Researcher: The target is TraN, a conjugative transposon protein from Flavobacteriaceae: MKKYINILTLIIVSVSMNGQTTNILDTIYANDTKNVALFFPEPIRQGITGLENFVFTYNREKEQYFGLLQAKQGKESNLLVININGAIFSYIVRYKAQLSKLNYFIPMTSSIGNEKPKVKDSIRLKLLKKRLITVRIIIKNSALIFSIEDNI

The starting design is a 72-residue minibinder: SIFEEFQKLADDMNEFMKERAKKGGKELDDEEDQKRFNKLQERMYGFDADEMQVMMQFNDEEDYEKYLEEQQ

Computed backbone of the complex, before any changes:
Amino acid sequence: MKKYINILTLIIVSVSMNGQTTNILDTIYANDTKNVALFFPEPIRQGITGLENFVFTYNREKEQYFGLLQAKQGKESNLLVININGAIFSYIVRYKAQLSKLNYFIPMTSSIGNEKPKVKDSIRLKLLKKRLITVRIIIKNSALIFSIEDNI
Amino acid sequence: SIFEEFQKLADDMNEFMKERAKKGGKELDDEEDQKRFNKLQERMYGFDADEMQVMMQFNDEEDYEKYLEEQQ
Repeated sequence: MKKYINILTLIIVSVSMNGQTTNILDTIYANDTKNVALFFPEPIRQGITGLENFVFTYNREKEQYFGLLQAKQGKESNLLVININGAIFSYIVRYKAQLSKLNYFIPMTSSIGNEKPKVKDSIRLKLLKKRLITVRIIIKNSALIFSIEDNI
Repeated sequence: SIFEEFQKLADDMNEFMKERAKKGGKELDDEEDQKRFNKLQERMYGFDADEMQVMMQFNDEEDYEKYLEEQQ
């Protein structure tokens, strides 16, 4: 609970500090008789709703690009979704008895930010090795240019 | 079974989205992709909403059936 309150507070503060009437958070409408499907550009890592009258269901055991939103009548809340690549999507969610839109295809440009994707240690080590090799070549070439040392 | 039909639909949706991911997760602006997405949507509407939400949570039909028995 404390964690979600802090996240919601940061979002509200950011909107207030901008001082613009921008639609920073789009609204998704849901009800209790239909599934509203959200299709993300990468598989879902995590989905969290702010209030219990909203349920966002997705498969937690396999990589899945879409989740299902249902709502019971109640207060407006939010939905936070993080993709496996770290892309973050945030929405206002509202109950509406009659829905005009049941499917949301979400492009990467709708992301509000990027959390760095989890990179396996082997990939991270590979990138570091490439940098070390580049540095050795630069040092070696510098030594050749100066003709001072041949043991770098 | 309805569960097998849903699993097939979910797999087809995930394959479609995986192909879109190779294109960088752009807007759905290609006519062929829009047609494919619309066909997937039509298949999804063929399922009962409550059943689909429950089936979404399982990968094994036996686990799904055990869950249904516990609800009785």

Where do they meet?

Modeller: On the target's strands and neighbouring loops. Binder helices 1 and 2 cover the target's aromatic F39, Y65, F66 and F105, while helix 3 lies against its N35, T57, L68 and Q70. Every structure and binding outcome here is computed, not measured.

Researcher: In which direction does the opening round, M17K/F37Y/M56F, push binding?

Modeller: Sharply downward, by prediction. In the starting design, our baseline, binder M17 and F37 cover target F39 and F105, and M56 nestles against target F66 and L68. The variant has no reliable pose. Adding charge, a hydroxyl and bulk to greasy contacts could explain that, but the swaps can't be separated.

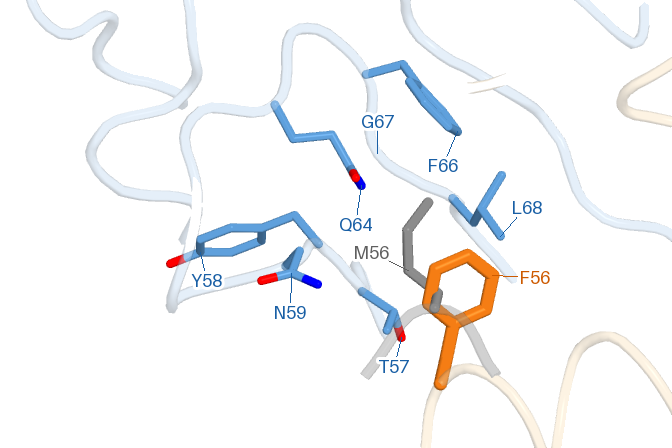
M56F is laid onto the earlier pose, with the old side chain gray, the new one orange and target residues, including T57, F66 and L68, blue. Throughout, dashed lines are the polar contacts of just the one model drawn; the description keeps to bonds found in a majority of the models.

Researcher: Is the M52Q variant a weaker or stronger partner for the target?

Modeller: Apparently neither, in the model. On helix 3, methionine rests against target N35 and L68, whereas glutamine hydrogen-bonds to N35 and leaves L68. Polar bonding may offset lost packing. The baseline stays.

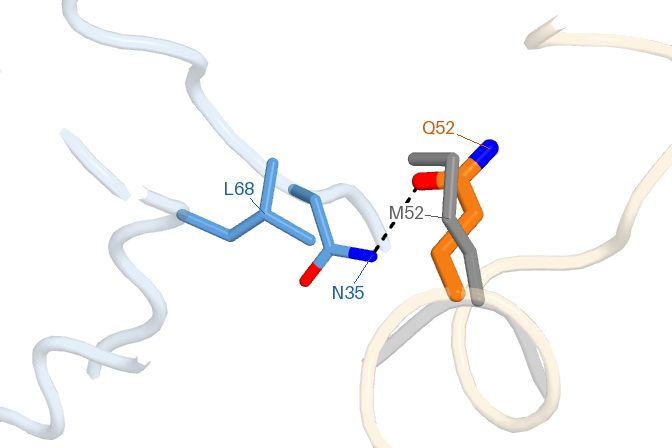
M52Q is shown with target N35 and L68.

Researcher: Should I expect Q41H to leave binding intact, or change it?

Modeller: Expect it to stay about intact. Histidine keeps this helix 2 position's hydrogen bond to target N103 and trades contact with target F39 for L102, seemingly an even exchange. It isn't kept.

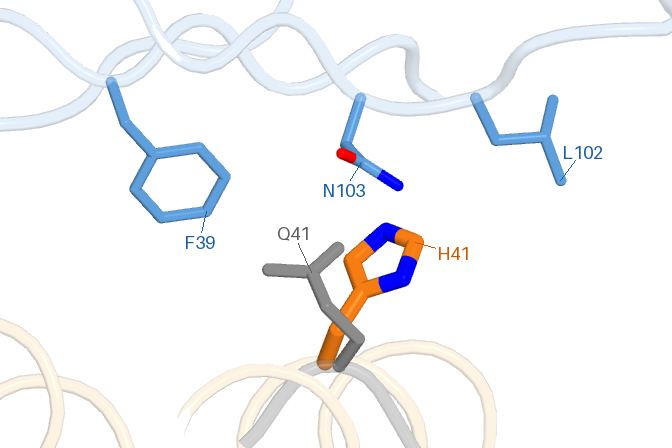
Q41H is shown with target F39, L102 and N103.

Researcher: Which way does F37R/A49M/Q53E push binding?

Modeller: Far downward, as computed, with no dependable pose. Arginine puts charge where binder F37 meets aromatic rings. On helix 3, methionine might crowd target K34, and glutamate alters the hydrogen-bond partner of target T57. Any could contribute.

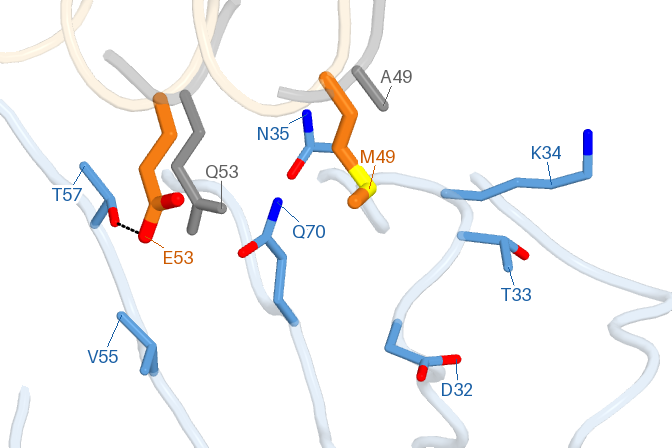
A49M/Q53E is shown with target K34, N35, T57 and Q70.

Researcher: Does M44W make a weaker or stronger partner?

Modeller: Neither, the prediction suggests. Methionine on helix 2 touches target A37, and tryptophan also reaches target F66 and L68. However, binder A10 loses its own contact with F66, among other losses that may cancel the gain. The baseline stands.

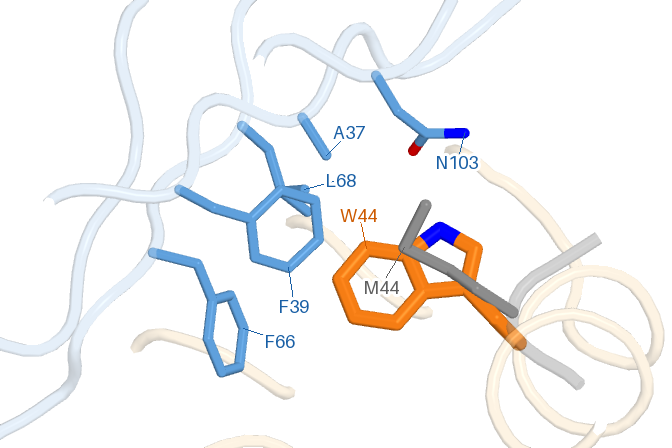
M44W is shown with target A37, F66 and L68.

Researcher: Would Q7D/E27I/F37I leave binding intact, or change it?

Modeller: Change it, much for the worse, in the model. Binder D7 turns a hydrogen bond with target K62 into a salt bridge, but loop residue 27 lets go of target P107. Binder I37 keeps target F105 while losing F39, perhaps lacking the ring's reach.

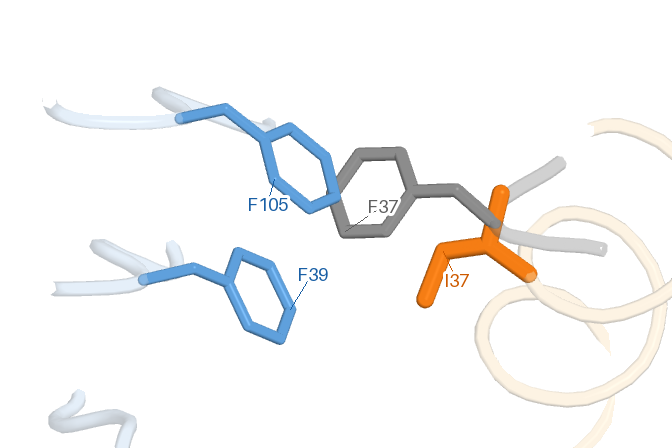
F37I is shown with target F39 and F105.

Researcher: In which direction does Y45H/M52F/M56I move binding?

Modeller: Steeply downward, by prediction. Baseline Y45, on helix 2, hydrogen-bonds to target N103, and both methionines touch target L68. Stiffer replacements may fit that surface poorly, though no trustworthy pose exists to check this.

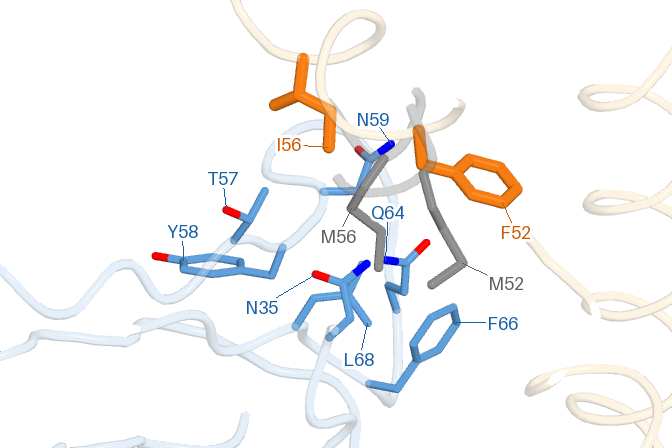
M52F/M56I is laid onto the earlier pose beside target N35, T57, F66 and L68.

Researcher: Is Q41M a weaker or stronger partner?

Modeller: Apparently neither, as modelled, so it isn't adopted. Methionine still touches target F39 and N103 without glutamine's hydrogen bond, suggesting that bond is dispensable.

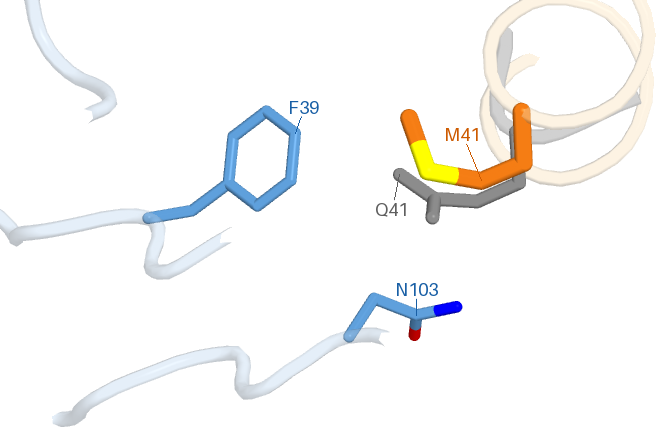
Q41M is shown with target F39 and N103.

Researcher: Should I expect M17F to change binding?

Modeller: Yes, expect a change for the worse. This helix 1 position contacts target F39, Y65 and F105 either way, but contacts with target A37, P107 and M108 disappear elsewhere. Perhaps a rigid ring seats the binder less well than flexible methionine.

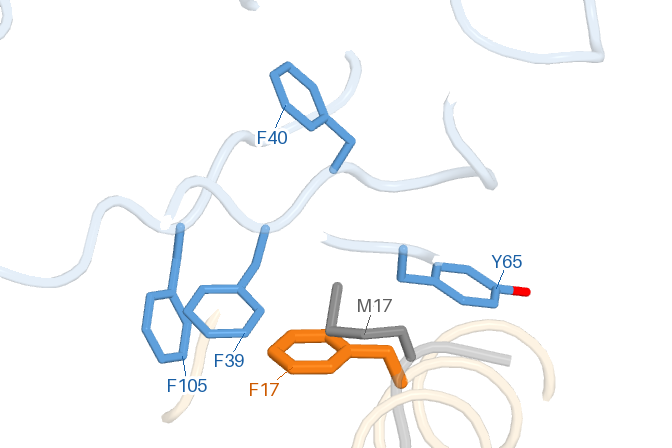
M17F is shown with target F39, Y65 and F105.

Researcher: Where does A21L push binding?

Modeller: Upward, the prediction says. Alanine on helix 1 only grazes target P41, E42 and Y65, while leucine settles against P41 and Y65. Its longer nonpolar side chain probably fills spare room beside those rings. This becomes the baseline.

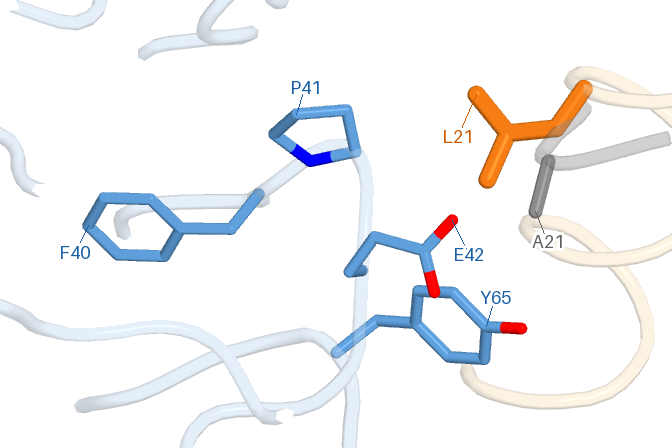
A21L is shown with target P41, E42 and Y65.

Researcher: Is A10Q/E19D/K26S a weaker or stronger partner than that?

Modeller: Stronger, it appears from the model, and all three swaps carry forward. On helix 1, Q10 trades alanine's contact with target F66 for hydrogen bonds to target N59 and Q64 and contact with K62. Binder positions 19 and 26 make no lasting contact before or after. Glutamine plausibly suits that polar target loop, but its effect isn't isolated.

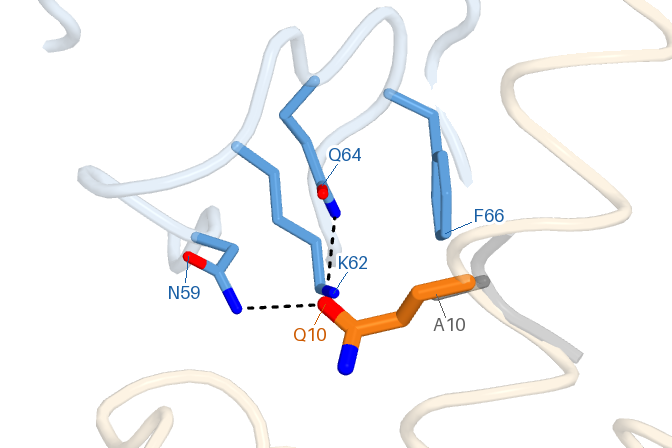
A10Q is shown with target N59, K62, Q64 and F66.

Researcher: Does K18R/Q41E/M52Q preserve binding, or change it?

Modeller: It roughly preserves predicted binding, so the baseline holds. On helix 1, R18 keeps target Y65 but loses lysine's salt bridge to target E63. Binder E41 and Q52 add hydrogen bonds to target N103 and N35 respectively, possibly compensating.

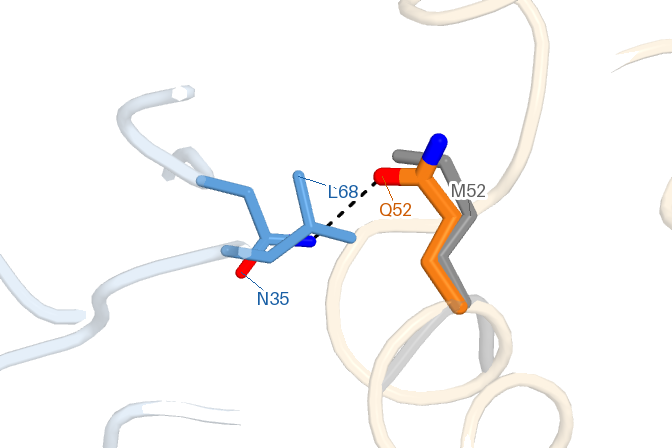
M52Q is shown with target N35 and L68.

Researcher: In which direction does M13F/Q57A/F58G push binding?

Modeller: A long way downward, as computed. On helix 1, F13 touches target F39 and F66 as methionine does. Binder A57 nearly loses target T57, and G58 gives up a faint contact with target N59. Crowding, lost packing or a floppier loop could each be responsible.

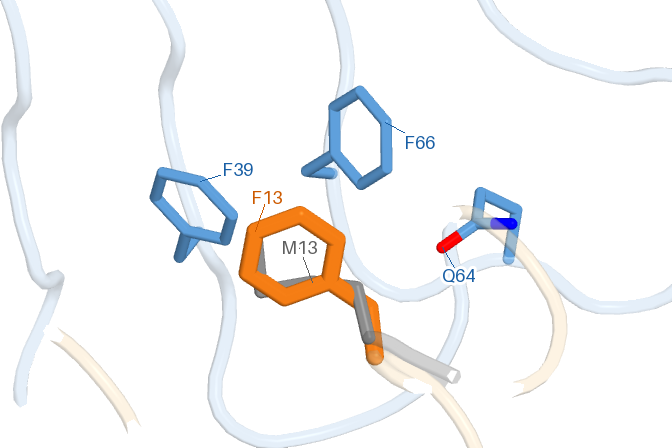
M13F is shown with target F39, Q64 and F66, the old binder laid onto the new pose.

Researcher: Is R20V/L28P/Q41E a weaker or stronger partner?

Modeller: Stronger, by prediction, and it becomes the baseline. Binder L28 has no steady contact by this stage, whereas P28 lies against target F105 and may stiffen its own loop. Binder V20 drops arginine's glancing contact with F105, and E41 hydrogen-bonds to target N103. No swap earns sole credit.

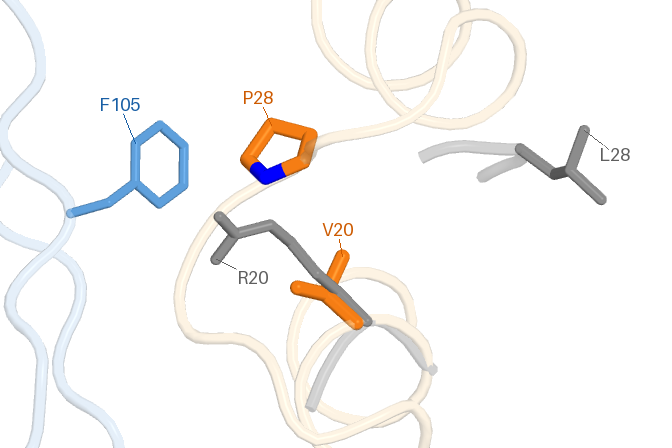
R20V/L28P is shown with target F105, the old binder laid onto the new pose.

Researcher: Should I expect S26A/F37M/N59Y to leave binding intact?

Modeller: No, expect it to be much worse. Binder A26 and M37 keep their predecessors' partners, but loop residue Y59 loses asparagine's hydrogen bonds to target N59 and E61. Binder Q7 and Q10 also lose bonds to that target loop. Those losses may matter, as may removing the ring at binder position 37.

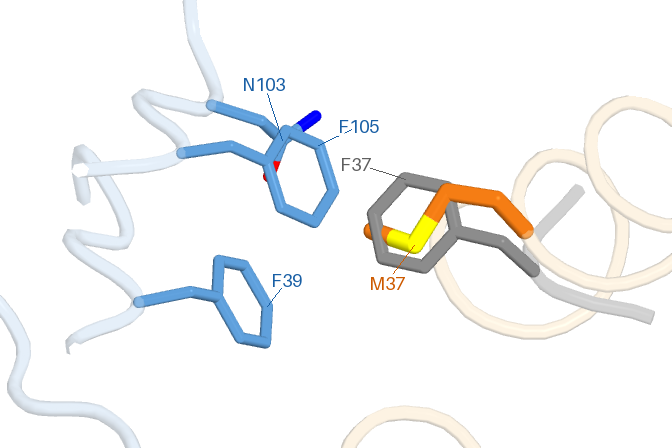
F37M is shown with target F39, N103 and F105.

Researcher: Which way does K18N/A49Q/N59L send binding?

Modeller: Downward, in the model. Binder N18 adds a hydrogen bond to target Y65, and Q49 bonds further with target N35. But leucine's side chain cannot hydrogen-bond to target N59 and E61, and that loss may outweigh the gains.

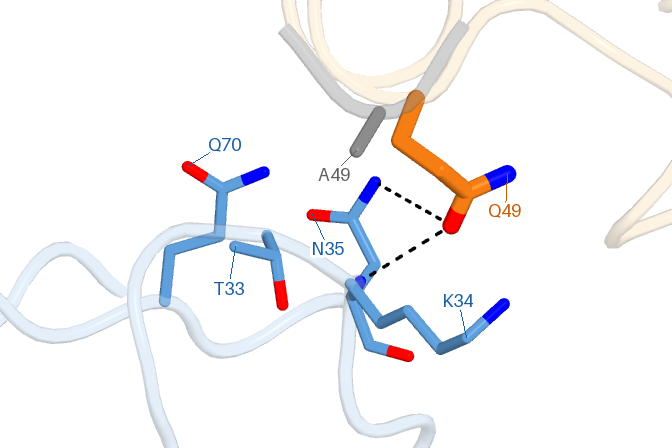
A49Q is shown with target K34, N35 and Q70.

Researcher: Does L21P/S26E/A49Q give a weaker or stronger partner?

Modeller: Far weaker, the prediction suggests. Binder Q49 again bonds to target N35, but P21 abandons target P41 and Y65, and E26 only brushes target P107. Proline, lacking a backbone NH, may also disrupt helix 1.

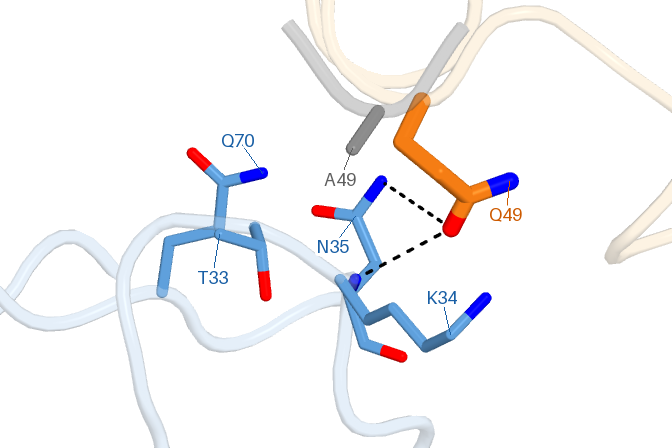
A49Q is shown with target T33, K34, N35 and Q70.

Researcher: Would L21H/P28Y/A49L leave binding intact, or change it?

Modeller: Change it, greatly for the worse, as modelled. Binder H21 keeps leucine's partners and bonds to target P41's backbone, and L49 touches more of the target around N35. Yet Y28 scarcely reaches target F105, and binder Q7 and Q10 lose target K62. The contacts don't single out a cause.

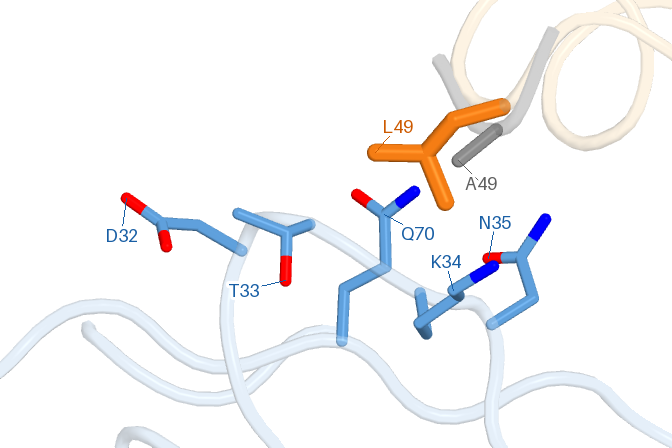
A49L is shown with target T33, K34, N35 and Q70.

Researcher: Which design comes out best overall?

Modeller: The one combining A21L, A10Q/E19D/K26S and R20V/L28P/Q41E. It is predicted to bind far better than the start, with a confidently modelled interface: SIFEEFQKLQDDMNEFMKDVLKKGGSEPDDEEDQKRFNKLEERMYGFDADEMQVMMQFNDEEDYEKYLEEQQ

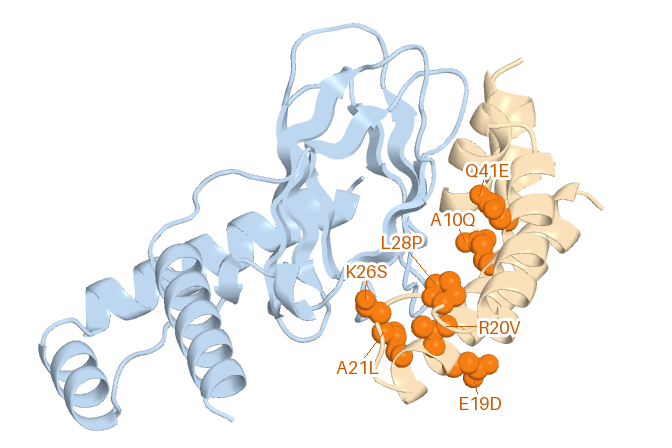
The final complex shows the target pale blue, the binder pale orange and side chains changed from the start as orange spheres.

Researcher: So what does this target want from a binder?

Modeller: The predictions favor nonpolar cover for target F39, Y65, F66 and F105, supplied by binder M13, M17, P28 and F37. Binder L21 extends that cover to target P41 and is the only gain traced to a single swap. On helix 3, flexible M56 lies across target F66 and L68.

Around that core, they favor polar partners: binder Q7, Q10, D11 and N59 for the target loop from N59 to K62, binder Y45 for target N103, and binder Q53 for target N35 and T57. Binder positions 41, 44 and 52 tolerate the alternatives tried.

They disfavor phenylalanine at binder position 17. Replacing binder L21, F37, M56 or N59, or enlarging A49, also looks risky, though that evidence comes only from combined swaps. Avoid chasing extra contacts at the expense of existing ones, since several variants gain new partners and still lose predicted binding.